Scientist: The target is a secreted protein/lipoprotein from Streptomyces: MSQKVLVRKTYEAMWAEQMKAYRKANPAGTQLKQYAVLNALSLFEADLAHMRKHGTVIRGTLGHESTVTALNMVAKPPSATVSDCADLSKWTTIKVKTGAVIPLPKGQPLRYRATATAERWEGRWVITTYKTHGEQAC

The starting minibinder is: NHLTKEAQEVVKKFKKVLEKLDVLIREAVSKGDKKEADKLMEIHLEVAKAMMEYIEIQLALNQ

Predicted complex (target, then binder):
């Protein structure tokens, strides 16, 4: 399996774990830390903490159209870049206490660009940074 | 909303600590020292959470 395929699968696995966390606003019991480290992990855990503070959870799915846009196997550690067109069309935020639907922020495009970096640590890929470009529709 | 100049300086200090932790974590990983890497990653996460909470508080105070 090529390194680009492994990076993309790592990115997808990270999101599968993060979606489990979003359903309960908590990463406990997930494997998120197996796929996300550093900035990426911090960003996701802070987002979940913010949701717990405000009593919200996610239902539905986040769509992904991801590609590996760069791969550098001579870097130490080896590194890669992922670009993703994330899709909120089936994403719903709800208030836990009432079940009320919280609308997306005004001006939030349903499809937006996200980017991530990955590094190969001890023979496996991990996602080190994640950034949304919420103003970039795709 | 904008952070004050003073709050921006505090955030810069948080980021410098996180950058140093990133170096130490990558060094531990390169040496195969998983226990040290895990310990440092836990510290990194706590520092990053504190920074983000600080930012949230400062933005709320400057509404």

Colleague: All structures and binding changes here come from a model's predictions for each variant's interface, not from measurements.

Scientist: What does V29→W do in the binder's first helix?

Colleague: It is predicted to be harmless, but no better. Valine rests against target W121, and tryptophan also reaches target E122. The pose shifts, drawing binder I25 and M41 away from W121, so gains may offset losses. The starting design remains our template.

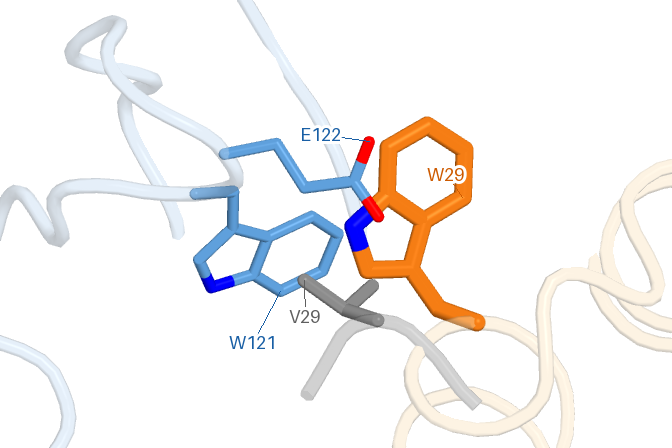
V29→W beside target W121 and E122, with the old side chain gray, the new one orange and target residues blue. Here and below, any dashes link polar atoms that lie close in one sampled model; the description keeps to bonds found in a majority of the models.

Scientist: And K5→P/S30→R, in the same helix?

Colleague: The pair is expected to make little difference. Neither position holds a steady target contact before or after. Proline can disrupt a helix, but may be tolerated this near its beginning. The template stays.

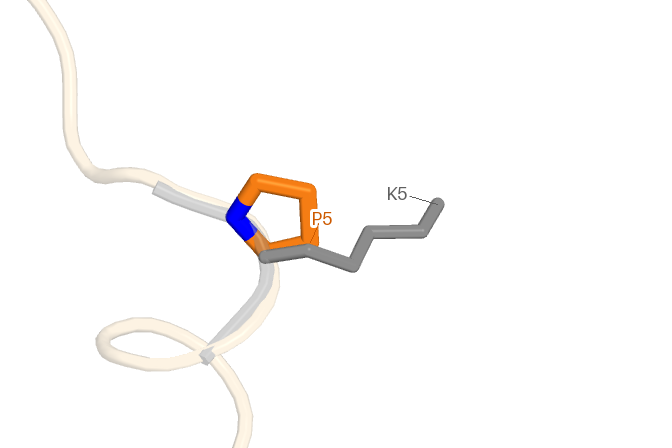
K5→P, with the old binder overlaid on the new pose and no target residue near enough to draw.

Scientist: What about V29→A/H44→N?

Colleague: That is expected to hurt badly. In the template, V29 meets target W121, and H44, in the second helix, meets target L38. Shortening both may remove needed support, but the variant cannot be placed reliably, and neither mutation can be blamed alone.

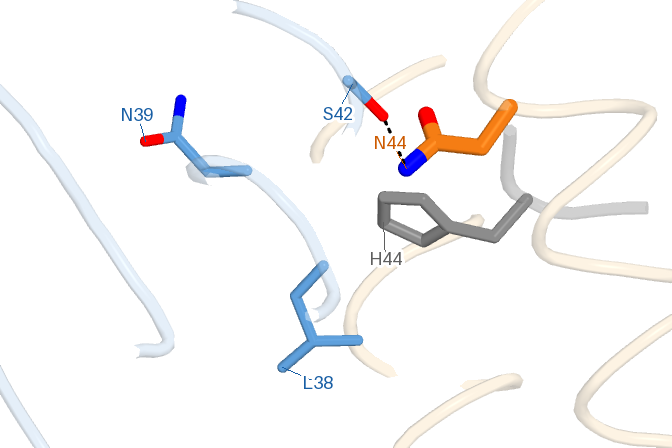
H44→N with target L38, N39 and S42.

Scientist: How does K34→I fare, early in the second helix?

Colleague: It is predicted to be neutral, and isn't kept. Lysine and isoleucine both merely graze target E122. Elsewhere, some contacts move from target W121 toward L38, with no apparent net benefit.

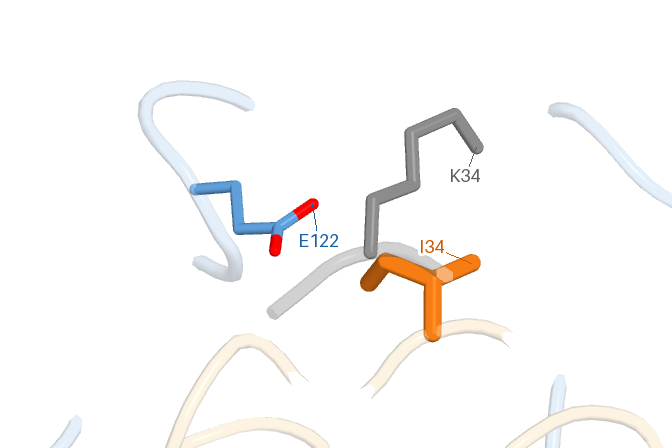
K34→I near target E122.

Scientist: And E56→F, toward that helix's other end?

Colleague: This one is predicted to be harmful. Glutamate forms a salt bridge with target K53, whereas phenylalanine only brushes target H50 and K53. Binder K49 also loses its bridge to target E45. A bulky nonpolar ring may suit this polar edge poorly.

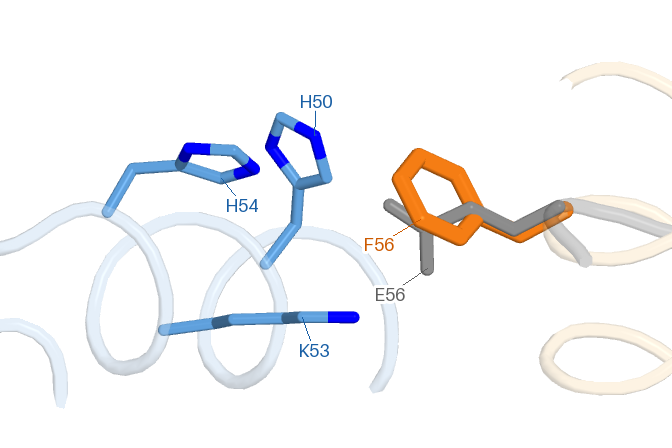
E56→F with target H50, K53 and H54.

Scientist: What if the mutation is E56→D?

Colleague: Then it is predicted to be harmless, though the template stays. The shorter aspartate keeps the charge but has no steady target contact. The bridge to target K53 therefore looks dispensable, and its loss alone probably doesn't explain the phenylalanine result.

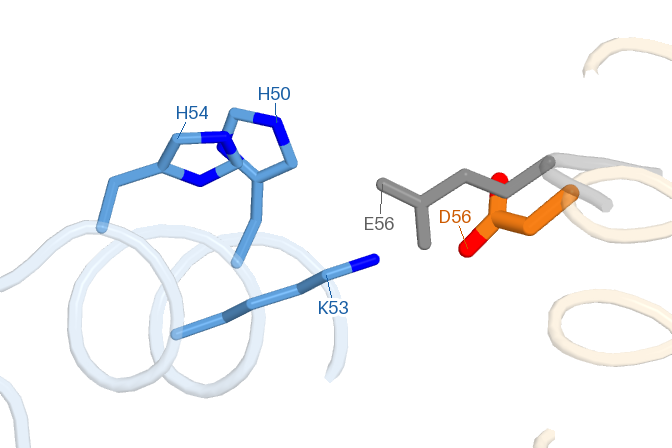
E56→D with target H50, K53 and H54.

Scientist: Back in the first helix, what does D22→L do?

Colleague: It is expected to hurt. Aspartate hardly reaches target L38, while leucine settles against it, which looks like a sensible hydrophobic match. But binder I25 loses contact with target W121. That also happens in neutral variants, so the contacts don't explain the decline.

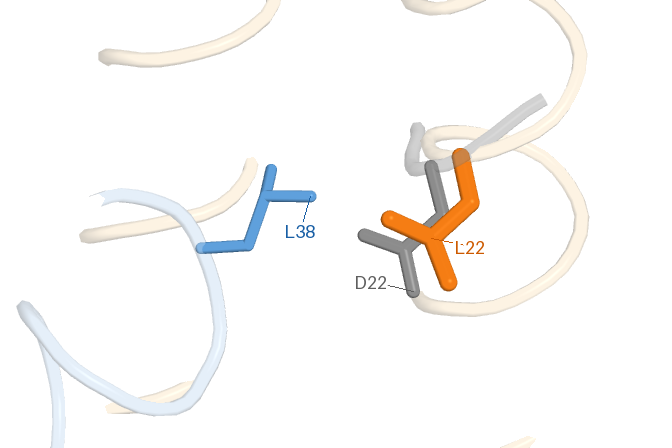
D22→L beside target L38.

Scientist: And D22→Y/K49→E?

Colleague: Together they are predicted to be very harmful. Tyrosine lies against target L38 and hydrogen-bonds to target E119. In the second helix, however, K49's salt bridge to target E45 gives way to neighboring negative charges. Repulsion is a plausible cause, though the tyrosine may contribute.

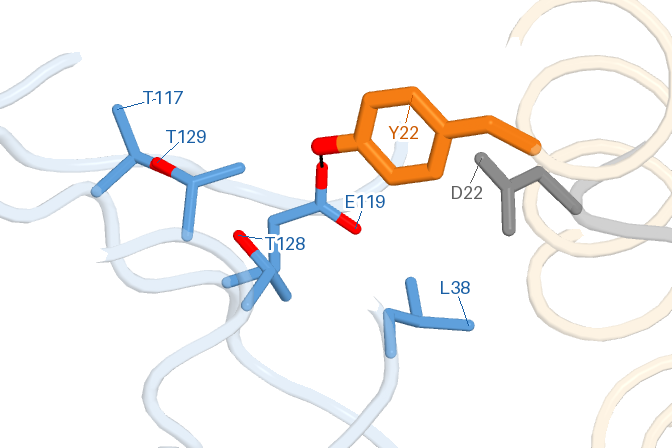
D22→Y with target L38, T117, E119, T128 and T129.

Scientist: What happens with L45→F/E56→K, both in the second helix?

Colleague: This step is expected to hurt a great deal. Binder L45 touches target L41, S42 and E45, and phenylalanine gives up L41. The new lysine sits near the likewise positive target K53, and binder K49 loses its salt bridge. Bulk, repulsion or both could be responsible.

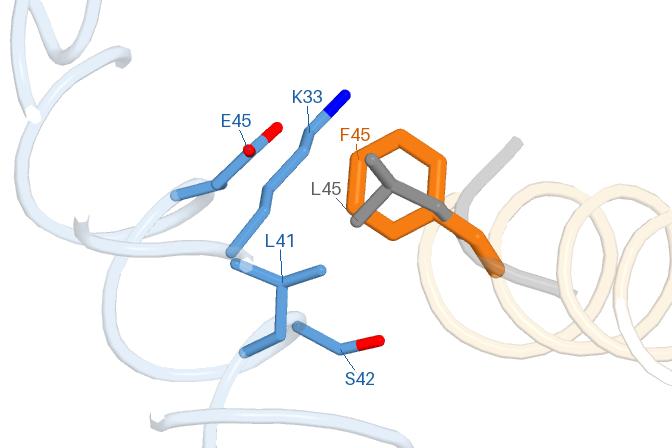
L45→F with target K33, L41, S42 and E45.

Scientist: How about M41→Q, in the same helix?

Colleague: It is predicted to be helpful, and this variant becomes the template. Methionine leans on target V37 and W121. Glutamine instead hydrogen-bonds to the target's L38 backbone and to S42, while resting against L41. Binder H44 and the backbone of binder L45 also gain hydrogen bonds to S42. An amide can both donate and accept, so it probably satisfies polar groups that methionine cannot. The gain comes even though binder K49 loses its bridge to target E45.

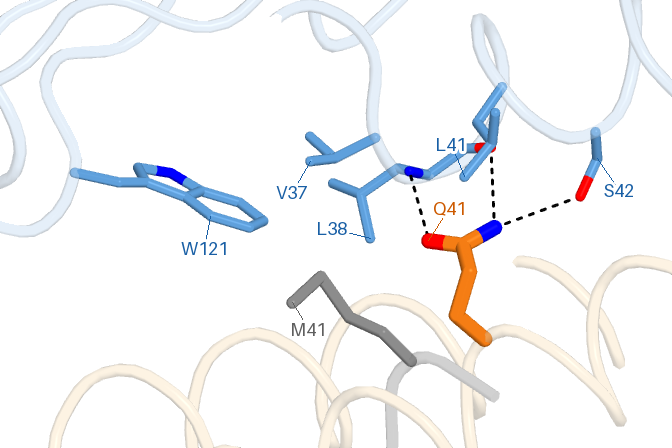
M41→Q with target V37, L38, L41, S42 and W121.

Scientist: From that template, what does R26→L/Q41→M do?

Colleague: It is expected to hurt severely. Leucine cannot keep the first helix's salt bridge from R26 to target E119, and methionine cannot reproduce glutamine's hydrogen bonds. No dependable binding arrangement emerges. Since the starting design does dock with M41, losing R26 probably adds to the damage.

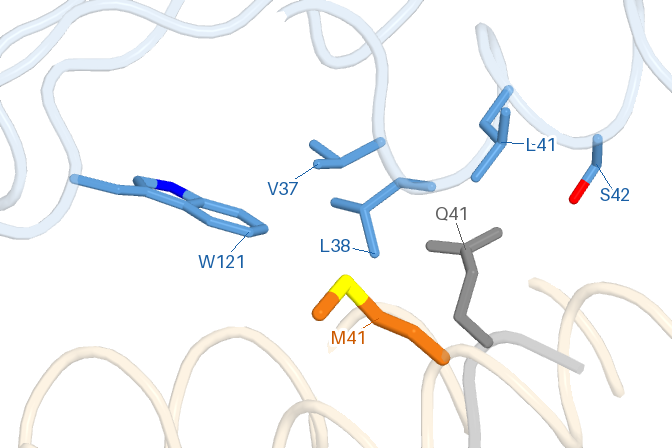
Q41→M with target V37, L38, L41, S42 and W121.

Scientist: And Q41→V alone?

Colleague: That is predicted to be very harmful. Valine touches target W121, but glutamine's hydrogen bonds disappear, along with those from binder H44 and L45 to target S42. Binder K49 regains its salt bridge without rescuing the design. This supports the idea that Q41 organizes the polar network, and it stays.

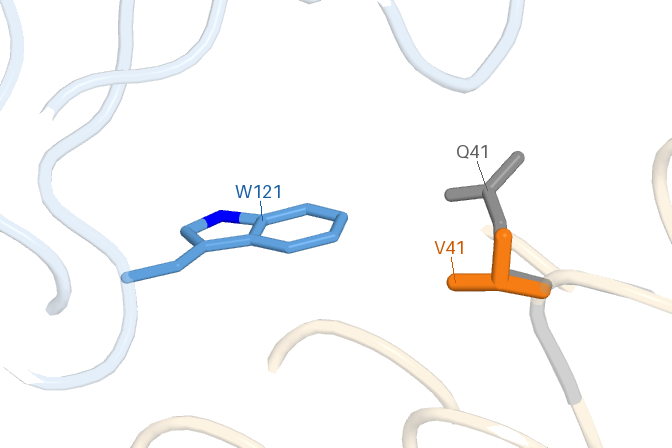
Q41→V near target W121, with the old binder overlaid on the new pose.

Scientist: What about G32→R/A48→Y?

Colleague: The pair is expected to help, and both mutations join the template. Arginine, in the loop between the binder's helices, just skims target E122, where glycine has no steady contact. In the second helix, alanine scarcely reaches target S42, while tyrosine covers S42, L43 and A46 on the target's helix. Binder H44 gains a hydrogen bond to target N39, though binder M52 leaves A46. The ring plausibly fills unused space, but neither mutation is tested alone.

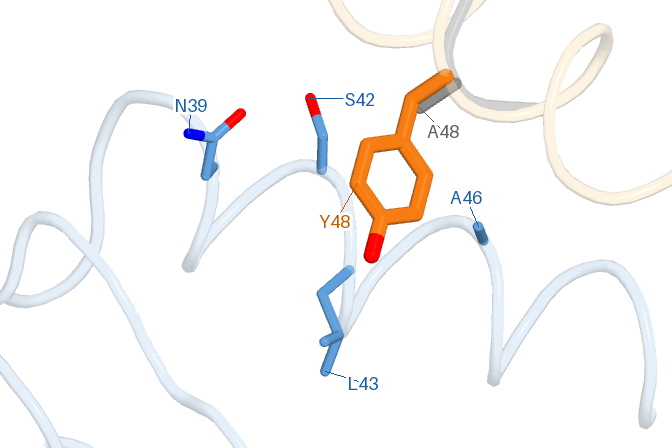
A48→Y with target N39, S42, L43 and A46.

Scientist: How does V29→E/L45→G compare with that?

Colleague: It is predicted to be harmless, but isn't carried forward. Glutamate keeps valine's contact with target W121 and loses E122. Glycine gives up leucine's packing against target S42, E45 and A46, yet retains the backbone hydrogen bond to S42, which needs no side chain. Leucine's bulk seems dispensable here.

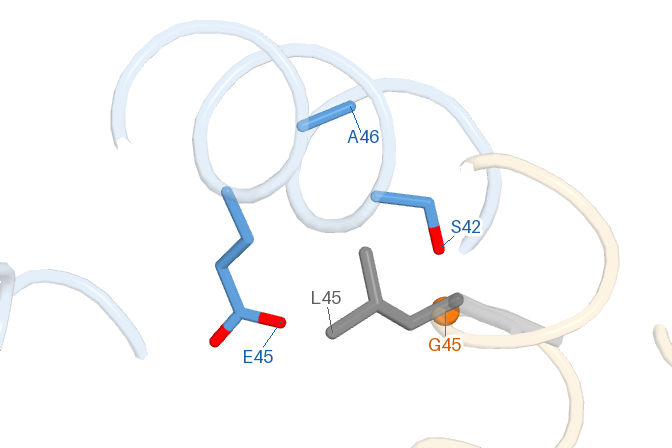
L45→G with target S42, E45 and A46.

Scientist: And R26→M/V29→K?

Colleague: That combination is expected to hurt. Both new side chains still touch target W121, but position 26 loses its bridge to target E119, and position 29 loses target E122. Because the previous step sheds the E122 contact harmlessly, the missing bridge is the likelier cause, although lysine's effect isn't isolated.

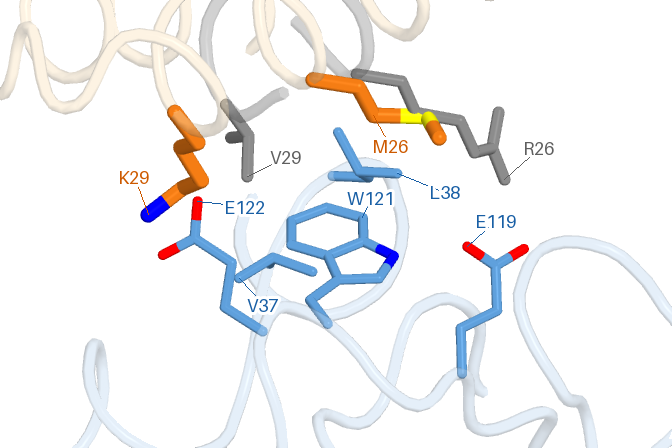
R26→M/V29→K with target V37, L38, E119, W121 and E122.

Scientist: What does I25→M do in the first helix?

Colleague: It is predicted to be very harmful, conservative as it looks. Both residues lie against target L38, and binder V29 merely loses target E122, so the contacts don't account for so large a drop. Branched isoleucine may hold a shape that flexible methionine cannot.

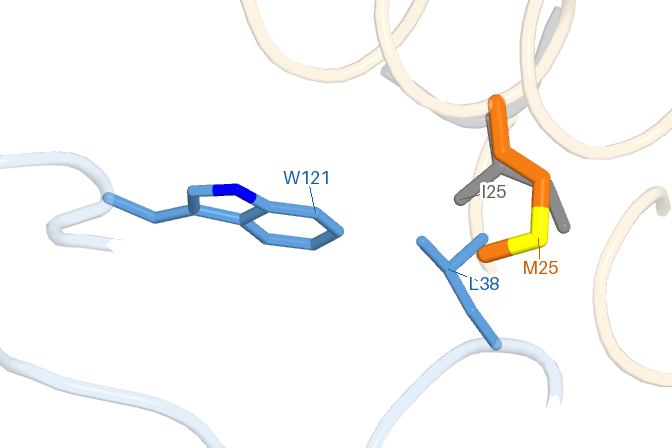
I25→M with target L38 and W121.

Scientist: Which design ranks highest overall?

Colleague: The template carrying G32→R/M41→Q/A48→Y, which has a confidently modelled interface and is predicted to bind far better than the start: NHLTKEAQEVVKKFKKVLEKLDVLIREAVSKRDKKEADKLQEIHLEVYKAMMEYIEIQLALNQ

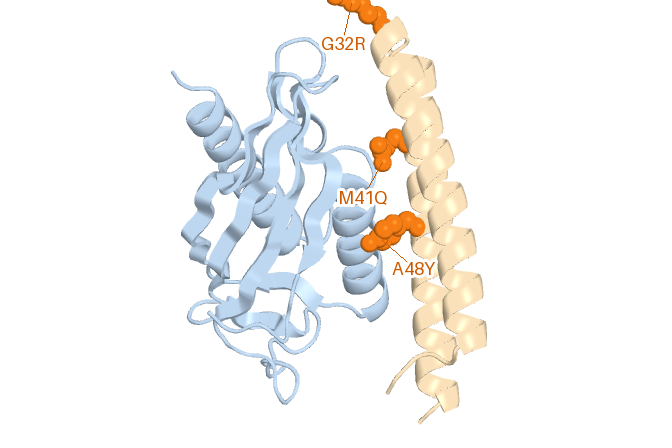
The final complex, with the target pale blue, the binder pale orange and side chains that differ from the start as orange spheres.

Scientist: So what does this target want from a binder?

Colleague: The predictions favor hydrogen bonds around target S42, surrounded by close packing. On the binder's second helix, that means glutamine at 41 for S42 and the L38 backbone, and histidine at 44 for N39 and S42. Tyrosine at 48, favored together with arginine at 32, covers target L43 and A46. On the first helix, they favor isoleucine at 25 against target L38 and, probably, arginine at 26 paired with target E119.

Binder position 29 accepts several side chains against target W121, and position 45 can contribute through its backbone alone. The predictions disfavor methionine or valine at 41, methionine at 25, leucine at 22 and phenylalanine at 56, so a hydrophobic side chain is no guarantee of a better fit. Like charges facing target E45 or K53 also look worth avoiding, though that evidence comes only from paired mutations.